User: The target is a DUF3718 domain-containing protein from Thalassotalea, possibly one domain of it.
Target sequence: MKNIIISASIIVLSLTFAPQSNASSIAQSLCEFVNVDNKVRLRSFLKANKLKVRNVFNSTSCNGQNLLEFAAQRNATETGTMIIRKLSKTIVKNNLAVLSSTSLSSVAEQRVNG
Starting antibody, numbered sequentially along each chain: VH: QVKLVESGGGVVQPGRSLRLSCEASGFTIKDHFIHWVRQAPGKGLEWVAVINGNGSYEYYADSVKGRFTISRDNSKNTVFMQMDSLRAEDTAVYYCHRRFFSGNNIIAYWGQGTLVTVSS VL: DIQMTQSPSTLSASVGDRVTITCRASQFIYGNLAWYQQKPGKAPKLLIYKADKLASGVPSRFSGSGSETHFTLTISSLQPDDVATYYCQELYKFPYTFGQGTKVEIK

Structure prediction before any mutation:
């Protein structure tokens, strides 16, 4: 009950994509944790729900952006670093343009290289 | 201080090749994206290519794709651009370029440029 | 590729005038935009990054705005040292596309 209310700002975002069902509560929560750059809450949320970021990345949209683009836009250094390290090298590589123009450039580079 | 120096420009006939170098000093290029940007005489800026820190990722503008190859030798602290099948429209000053973020700040470095002239 | 349409192509104004240069992206770029100043024979110099953040050492008369597809560079009081060509560049997707440039002159 209260978790639905906490997602109110994300619900408004989800309604902008009206032709499809609203974004899952998972996507809303991921976007919010990146928005506030709270690594501890992000990690706890993933663990509690037995989620891997790579498995939900393609279904997560934050204000029309994927999770890496949103992290870059928000300058979400802590959550962005954690997400980059958990995603496949291919997914990170496909987003290098927006990542390399932000504070996440170094960690994106490290992920692709190693 | 941090410096990028381009070299290898010159005058060549269409269909010929040139190899440009971008040598860095004052920092190690190993973990950094290096970009090439060109500017035809009297014209605007055009982004050309990028290479990542270990050379595993490259991206090219459509205007040069298949003809230009970006590479790096980190032991020489240098990025290269091999330009094959040169055309008149490749005539430009070629700059190498790097951005670096420190926290929320950005530092942009440009070389002085090297002129490539392709003429018959 | 993202197209960046810059206007005007040439701008003439008097010293002290407020001048505005615009740049329109063909898609949302989410504030991933830089502005550069270029004087003849020199490499470009970064003025603004992330659409509205002033680069170090750039005079405060320069400012930027925009976040979606419409971006502006404003010079609040044009100075003789501001005679240059100005470029926007999107930093959202490769290729990092530049606007075609705006030449600023003093009357």
């Amino acid at each position: 009950m209260k978790n639905i209310i906490i997602s109110a700002s994300i619900i408004v975002l989800s309604l902008t994509f009206a032709p499809q069902s609203n974004a899952s509560s998972i996507a809303q929560s991921l976007c919010e944790f990146v928005n506030v750059d709270n690594k501890v809450r992000l990690r706890s949320f993933l663990k509690a729900n037995k989620l891997k970021v790579r498995n939900v990345f393609n279904s997560t949209s934050c204000n029309g952006q994927n999770l890496l683009e949103f992290a870059a836009q928000r300058n979400a250094t802590e959550t962005g670093t954690m997400i980059i390290r958990k995603l496949s090298k291919t997914i990170v590589k496909n987003n290098l343009a927006v990542l390399s123009s932000t504070s996440l450039s170094s960690v994106a580079e490290q992920r692709v290289n190693g | 201080q941090v410096k990028l120096v381009e070299s290898g420009g010159g005058v060549v006939q269409p269909g010929r090749s040139l190899r440009l170098s971008c040598e860095a000093s004052g920092f190690t290029i190993k973990d950094h994206f290096i970009h090439w940007v060109r500017q035809a005489p009297g014209k605007g800026l055009e982004w050309v290519a990028v290479i990542n820190g270990n050379g595993s990722y490259e991206y090219y503008a459509d205007s040069v794709k298949g003809r230009f190859t970006i590479s790096r030798d980190n032991s020489k602290n240098t990025v290269f651009m091999q330009m094959d099948s040169l055309r008149a429209e490749d005539t430009a000053v070629y700059y190498c370029h790097r951005r670096f973020f420190s926290g929320n700040n950005i530092i942009a470095y440009w070389g002085q440029g090297t002129l490539v002239t392709v003429s018959s | 590729d993202i197209q960046m349409t810059q206007s005007p192509s040439t701008l003439s104004a008097s010293v002290g005038d407020r001048v505005t240069i615009t740049c329109r992206a063909s898609q949302f770029i989410y504030g991933n935009l830089a502005w550069y100043q270029q004087k003849p024979g020199k490499a470009p110099k970064l003025l603004i990054y992330k659409a509205d953040k002033l680069a170090s050492g750039v005079p405060s008369r320069f400012s930027g705005s925009g976040s979606e597809t419409h971006f502006t560079l404003t010079i609040s009081s044009l100075q003789p040292d501001d005679v240059a060509t100005y470029y926007c560049q999107e930093l959202y997707k490769f290729p990092y596309t530049f606007g075609q440039g705006t030449k600023v002159e003093i009357k």
Every structure and every binding comparison here is computed by a prediction model; none comes from an assay.
The first design makes four swaps: heavy-chain Phe33Trp, Gly53Ala and Ser56Leu, and light-chain Tyr30Asp. In the parent sequence, CDR-H1 Phe33 packs against the target's Leu96 and Ser100. In CDR-H2, the backbone of Gly53 hydrogen-bonds to the target's Glu109, and Ser56 only grazes its Lys93, Val112 and Asn113. CDR-L1 Tyr30 lies on its Gln65 and Gln73. Is this variant predicted to bind less well than the parent sequence?

Advisor: Yes, far less well. The model finds no reliable placement for the new side chains, so there are no contacts to explain the drop, and four simultaneous swaps hide which one matters. The parent sequence stays.

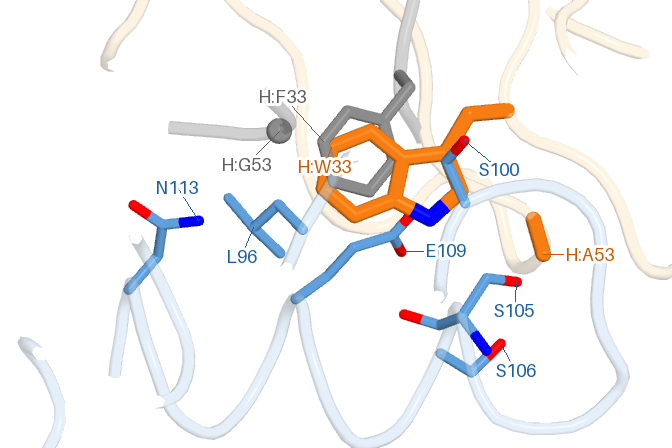
Heavy-chain Phe33Trp and Gly53Ala, with old side chains in gray, new ones in orange, and target residues including Leu96, Ser100 and Glu109 in blue. Here and below, any dashes link polar atoms that lie close in one sampled model; the text goes by what most predictions agree on, which may be fewer bonds.

User: Now heavy-chain Phe33Trp alone, replacing the ring on the target's Leu96 and Ser100 with a larger one. Is it predicted to bind more tightly than the parent sequence?

Advisor: No, much less tightly. Trp33 still covers Leu96 and Ser100 and even adds a hydrogen bond to the target's Glu109, while the backbone of light-chain Leu91 loses its hydrogen bond to the target's Ser101. The contacts don't account for so large a drop; the extra bulk may fit poorly. The parent sequence is kept.

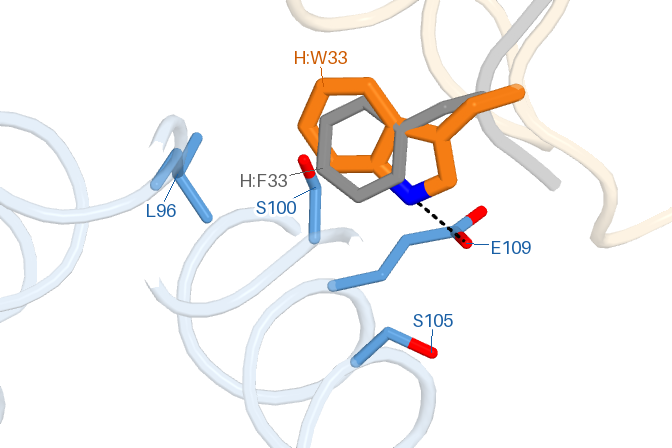
Heavy-chain Phe33Trp beside the target's Leu96, Ser100, Ser105 and Glu109.

User: Consider heavy-chain Asn54Ala in CDR-H2. Asn54 hydrogen-bonds to the target's Asn113 and packs against it. Does the swap raise, lower or preserve predicted binding?

Advisor: It lowers it, by a wide margin. No dependable pose emerges for Ala54. A likely factor is that alanine's side chain cannot form the hydrogen bond asparagine made. The swap is dropped.

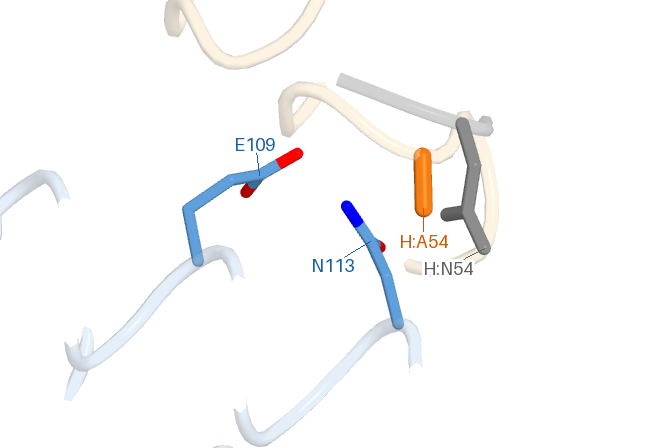
Heavy-chain Asn54Ala, laid onto the earlier pose, near the target's Glu109 and Asn113.

User: Next come heavy-chain Asn54Leu, Ser56Glu and Tyr57Gln with light-chain Lys93Leu. Asn54 holds the target's Asn113, Ser56 sits lightly near Lys93, Val112 and Asn113, Tyr57 packs on Leu96, and light-chain Lys93, in CDR-L3, brushes Ala97. Does this variant bind less well than the parent sequence, by prediction?

Advisor: Yes, less well, though the model does place it. Leu54 still packs on the target's Asn113 but without the hydrogen bond, Glu56 just grazes that residue, and Gln57 trades Leu96 for the target's Lys93. Light-chain Leu93 still brushes Ala97. Losing the Asn113 hydrogen bond and the aromatic contact with Leu96 may both contribute; the swaps can't be separated. The parent sequence stands.

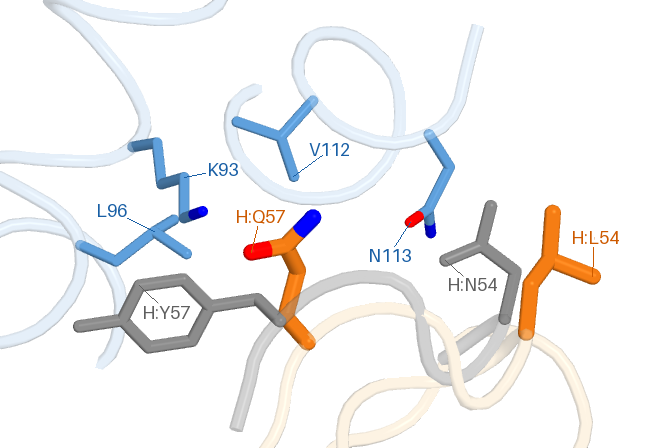
Heavy-chain Tyr57Gln and Asn54Leu near the target's Lys93, Leu96, Val112 and Asn113.

User: What about light-chain Phe94Tyr? Phe94, in CDR-L3, packs on the target's Ala97. Is the variant expected to bind more tightly than the parent sequence?

Advisor: No, much less tightly. The new side chain has no trustworthy position. Tyrosine keeps the ring but adds a polar hydroxyl, which may be unwelcome beside apolar Ala97. The parent sequence remains unchanged.

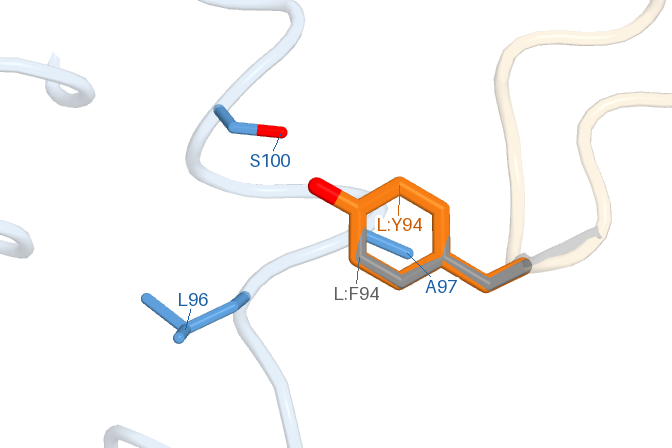
Light-chain Phe94Tyr, laid onto the earlier pose, with the target's Leu96, Ala97 and Ser100.

User: Consider heavy-chain Phe33Asn, at the position that covers the target's Leu96 and Ser100. Does it raise, lower or preserve predicted binding?

Advisor: It lowers it, severely. The model gives no pose worth reading. Asparagine is smaller and polar, so it probably can't replace phenylalanine's apolar contact with Leu96. This swap isn't carried forward.

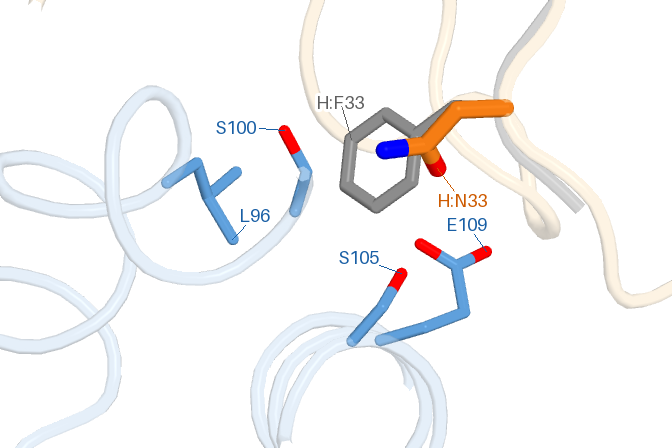
Heavy-chain Phe33Asn, laid onto the earlier pose, beside the target's Leu96, Ser100, Ser105 and Glu109.

User: The next design combines heavy-chain Asp31Arg, Phe33His and Asn54Ser with light-chain Lys50Leu. Asp31 sits lightly by the target's Glu109, Phe33 covers Leu96 and Ser100, Asn54 bonds to Asn113, and Lys50, in CDR-L2, grazes Ala72, Asn75 and Thr102. Is it predicted to bind less well than the parent sequence?

Advisor: Yes, far less well. With no confident placement, the new contacts are unknown. Histidine is more polar than phenylalanine, which may hurt at position 33, but the blame can't be divided among four swaps. The parent sequence holds.

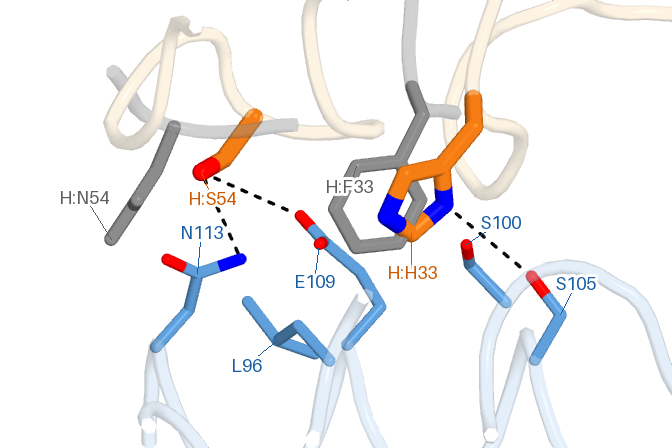
Heavy-chain Phe33His and Asn54Ser near the target's Leu96, Ser100, Ser105, Glu109 and Asn113.

User: Now heavy-chain Phe101Ile. Phe101, in CDR-H3, packs along the target's Ser101, Thr102 and Ser103. Does the model expect tighter binding than the parent sequence gives?

Advisor: No, much weaker binding. Ile101 gets no settled pose. It lacks the broad ring and offers no polar group to bond with this hydroxyl-rich stretch instead, a plausible reason for the loss. The swap is rejected.

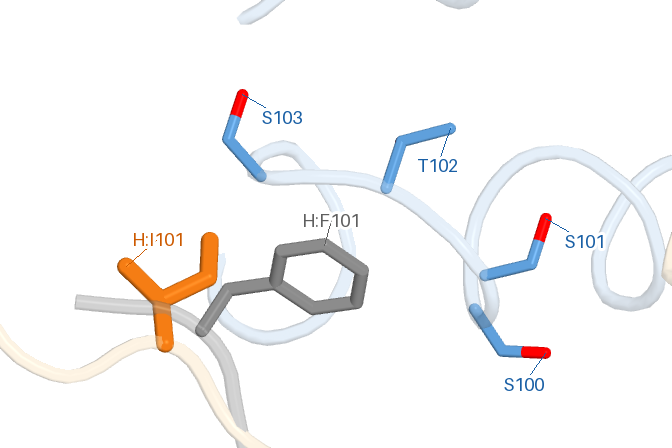
Heavy-chain Phe101Ile, laid onto the earlier pose, with the target's Ser100, Ser101, Thr102 and Ser103.

User: Consider heavy-chain Phe33Ser, again replacing the ring on the target's Leu96 and Ser100. Does it raise, lower or preserve predicted binding?

Advisor: It lowers it, again by a large margin, and no new contacts can be trusted. Serine is probably too small and polar to fill phenylalanine's place. The parent sequence is still the original one.

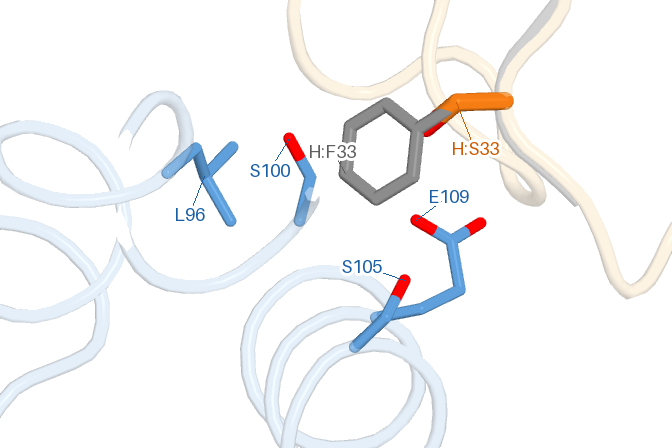
Heavy-chain Phe33Ser, laid onto the earlier pose, with the target's Leu96, Ser100, Ser105 and Glu109.

User: Next, heavy-chain Asn54Ala, Phe100Lys and Phe101Glu join light-chain Tyr96Phe. Asn54 bonds to the target's Asn113, Phe100 has no lasting contact, and Phe101 covers Ser101, Thr102 and Ser103. Tyr96, in CDR-L3, packs on Ala97 and hydrogen-bonds to its backbone and to Ser100. Is this variant predicted to bind less well than the parent sequence?

Advisor: No, it is predicted to bind better, so all four swaps enter the parent sequence. Glu101 now hydrogen-bonds to the target's Asn75, packs on Asn75 and Thr102, and pairs backbone to backbone with Ser101. Ala54 packs on the target's Glu109 and bonds to it through its backbone. Lys100 grazes Ser101, and Phe96 keeps only the packing on Ala97.

Elsewhere, heavy-chain Phe33 also reaches the target's Ser105, Ser56 bonds to Asn113, and light-chain Tyr30 bonds to the backbone of Gly64. Three hydrogen bonds go: heavy-chain Asn52 to Asn113, heavy-chain Asn104 to Asn75, and the light-chain Leu91 backbone to Ser101. A polar Glu101 plausibly suits polar Asn75, but no single swap can take the credit. Asn54Ala did badly alone, so its effect seems to depend on context.

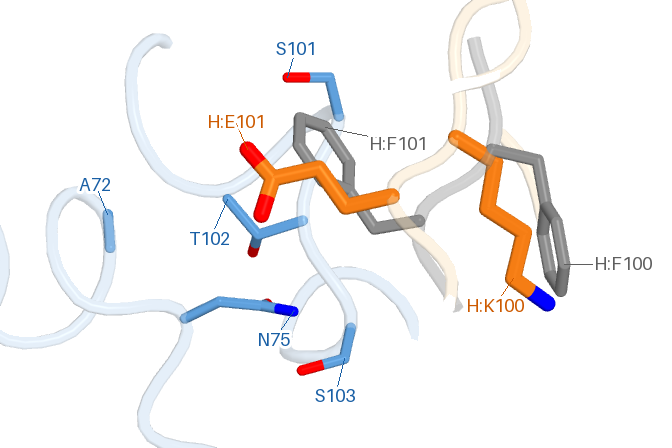
Heavy-chain Phe101Glu and Phe100Lys, with the old binder laid onto the new pose, near the target's Ala72, Asn75, Ser101, Thr102 and Ser103.

User: On that updated parent sequence, take light-chain Tyr92Leu. Tyr92, in CDR-L3, hydrogen-bonds to the target's Glu69 and packs on Glu69 and Val98. Is it predicted to bind more tightly?

Advisor: No, less tightly. Leu92 packs on the target's Val98 and pairs with it backbone to backbone, but contact with Glu69 is gone, and light-chain Lys50 no longer packs on Gln73. Leucine has no hydroxyl to bond with Glu69, a likely part of the loss. Tyr92 stays.

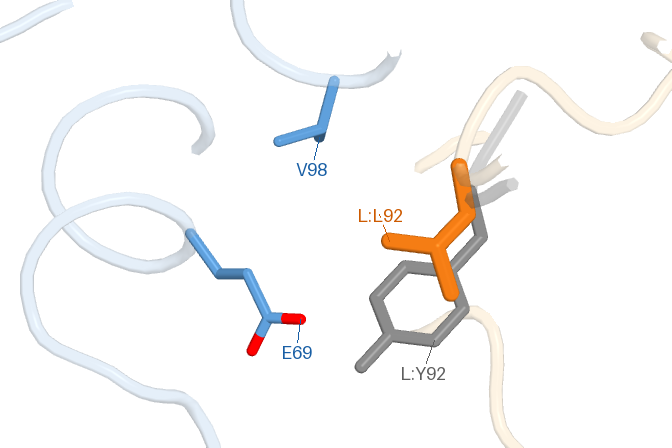
Light-chain Tyr92Leu beside the target's Glu69 and Val98.

User: Consider heavy-chain Phe33Ile and Gly103Gln with light-chain Leu91Glu and Lys93Arg. Phe33 packs on the target's Leu96, Ser100 and Ser105; the backbone of Gly103, in CDR-H3, bonds to Asn75. Leu91 grazes Ala97 and Val98, and Lys93 grazes Ala97. Does the set raise, lower or preserve predicted binding?

Advisor: It lowers it greatly, despite several new contacts. Arg93 forms a salt bridge with the target's Glu69, Gln103 adds a side-chain bond to the backbone of Asn75, and Glu91 packs on Ser101. Ile33 keeps Leu96 and Ser100 but swaps Ser105 for Glu109. The whole pose shifts, and heavy-chain Glu101 loses its contacts with Asn75. That disruption may outweigh the gains, but no one swap can be blamed. The parent sequence stays.

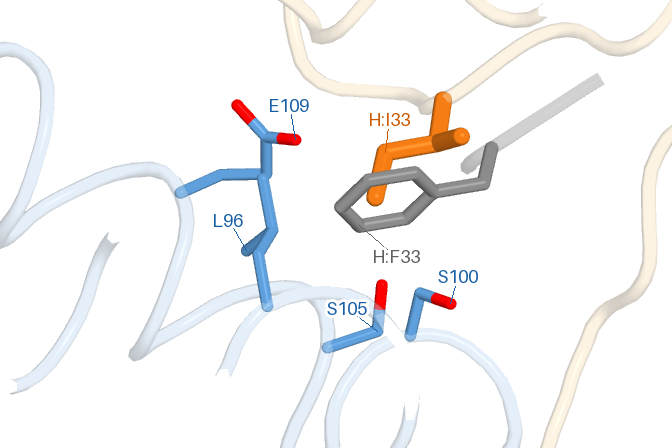
Heavy-chain Phe33Ile near the target's Leu96, Ser100, Ser105 and Glu109.

User: Now heavy-chain Asn52Tyr. Asn52, in CDR-H2, packs on the target's Glu109. Is the variant predicted to bind less well than the parent sequence?

Advisor: Yes, far less well. Tyr52 still packs on Glu109 and gains packing and a hydrogen bond at the target's Ser106. However, the backbones of heavy-chain Gly53 and Ala54 lose their bonds to Glu109, and Glu101 loses its bond to Asn75. The larger side chain may be displacing its neighbors. Asn52 is retained.

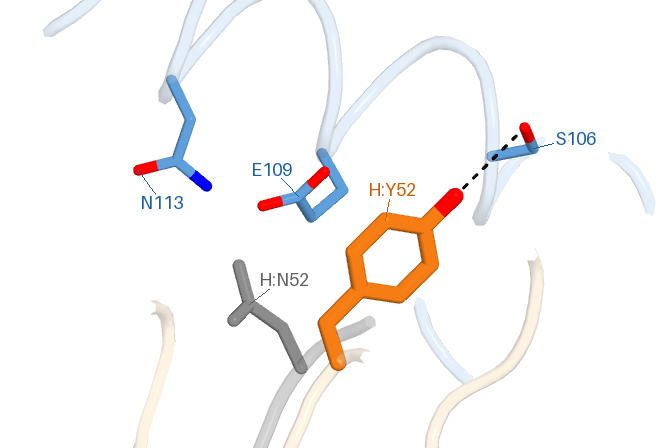
Heavy-chain Asn52Tyr with the target's Ser106, Glu109 and Asn113.

User: What of heavy-chain Arg99Leu? Arg99, in CDR-H3, only skims the target's Ser100 and Ser101. Is it predicted to bind more tightly than the parent sequence?

Advisor: Yes, more tightly, and the swap joins the parent sequence. Leu99 packs on the target's Ser101, and neighboring Lys100 gains a hydrogen bond to Ser106, though Glu101 gives up its bond to Asn75. The compact, uncharged side chain probably sits more closely against Ser101 than arginine did.

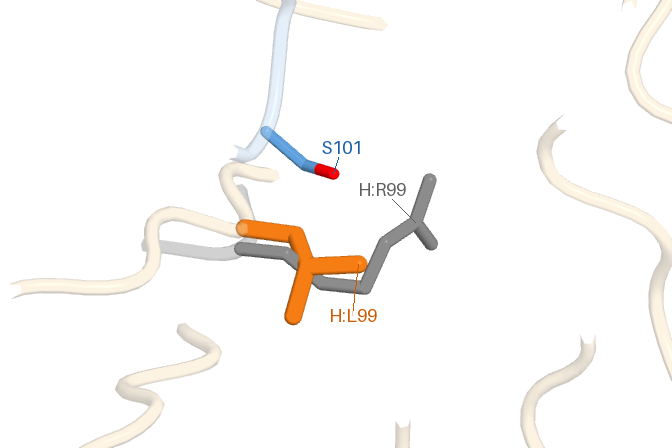
Heavy-chain Arg99Leu beside the target's Ser101.

User: With Leu99 in place, consider light-chain Tyr30Asp. Tyr30 hydrogen-bonds to the backbone of the target's Gly64 and packs on Gly64 and Gln65. Does the swap raise, lower or preserve predicted binding?

Advisor: It lowers it. Asp30 bonds to and packs on Gln65 but leaves Gly64, although light-chain Phe28 moves onto both residues. Aspartate lacks the broad ring that covered them, a reasonable explanation for the loss. Tyr30 remains.

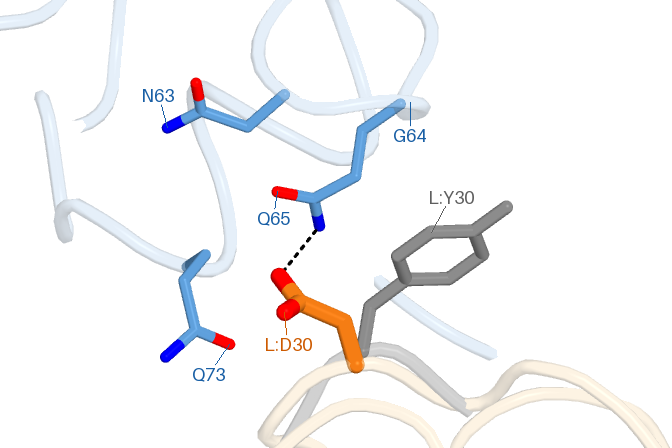
Light-chain Tyr30Asp near the target's Asn63, Gly64, Gln65 and Gln73.

User: Next is heavy-chain Phe33Leu. Phe33 now packs on the target's Ser100 and Ser105. Is this variant predicted to bind less well than the parent sequence?

Advisor: Yes, far less well, even though leucine is also apolar. Leu33 keeps Ser100 but not Ser105, and heavy-chain Lys100 loses its hydrogen bonds to Ser105 and Ser106. Glu101 leaves Asn75 for Ser103, while Ala54 and Ile106 pick up packing on Asn113 and Ser101. Leucine's lack of a ring may explain the poorer fit. The swap is set aside.

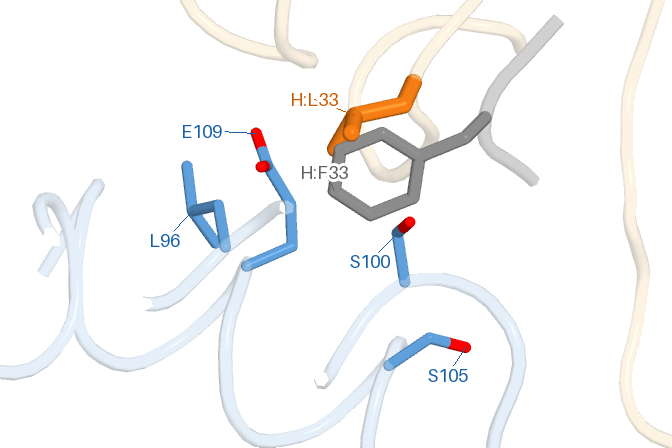
Heavy-chain Phe33Leu with the target's Leu96, Ser100, Ser105 and Glu109.

User: Now heavy-chain Phe33Glu and Leu99His with light-chain Phe94Asn and Phe96Tyr. Phe33 covers the target's Ser100 and Ser105, Leu99 packs on Ser101, and both light-chain phenylalanines pack on Ala97. Is tighter binding predicted than for the parent sequence?

Advisor: No, much weaker binding. No reliable pose comes out, so the new contacts stay unknown. All four swaps add polarity where the parent sequence has apolar side chains, a possible cause, but their effects can't be separated.

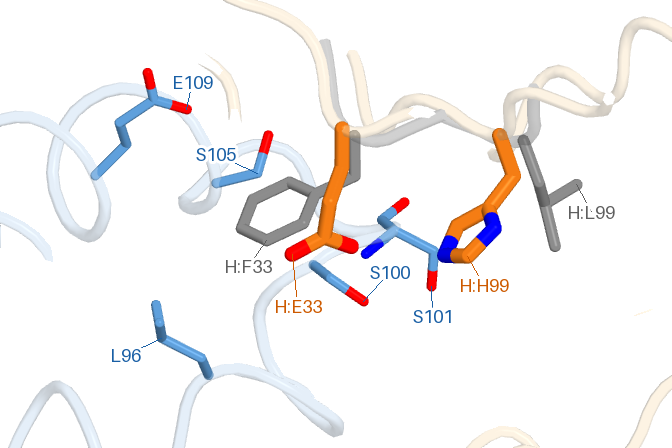
Heavy-chain Phe33Glu and Leu99His, laid onto the earlier pose, near the target's Leu96, Ser100, Ser101, Ser105 and Glu109.

User: Which design ends up best, and what does this target want from a binder?

Advisor: The best is the parent sequence with heavy-chain Asn54Ala, Arg99Leu, Phe100Lys and Phe101Glu and light-chain Tyr96Phe. It is predicted to bind far better than the starting antibody.
Best design: VH: QVKLVESGGGVVQPGRSLRLSCEASGFTIKDHFIHWVRQAPGKGLEWVAVINGAGSYEYYADSVKGRFTISRDNSKNTVFMQMDSLRAEDTAVYYCHRLKESGNNIIAYWGQGTLVTVSS VL: DIQMTQSPSTLSASVGDRVTITCRASQFIYGNLAWYQQKPGKAPKLLIYKADKLASGVPSRFSGSGSETHFTLTISSLQPDDVATYYCQELYKFPFTFGQGTKVEIK

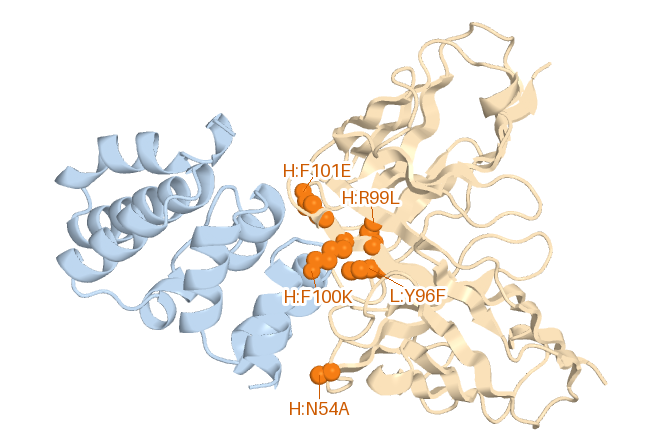
The whole complex, with the target in pale blue, the binder in pale orange, and side chains changed from the start as orange spheres.

The predictions favor phenylalanine at heavy-chain 33, against the target's Ser100 and Ser105: tryptophan, asparagine, serine and leucine each fail there alone. They favor a compact apolar side chain at heavy-chain 99, where leucine helps by itself. At heavy-chain 52, asparagine is preferred to bulky tyrosine, and the neighboring backbone bonds to Glu109 look worth protecting.

On the light chain, Phe94 should stay on Ala97 without an added hydroxyl, Tyr92 should keep its bond to Glu69, and Tyr30 should keep covering Gly64 and Gln65.

Other lessons are less certain. Glu101 and Lys100 on the heavy chain and Phe96 on the light chain arrived together with Ala54, so their separate worth is unknown, and Ala54 alone hurt the starting antibody. The predictions advise against resizing or adding polarity to the aromatic anchors, and against judging a swap by its new contacts alone: several variants gain hydrogen bonds, or even a salt bridge, and are still predicted to bind worse.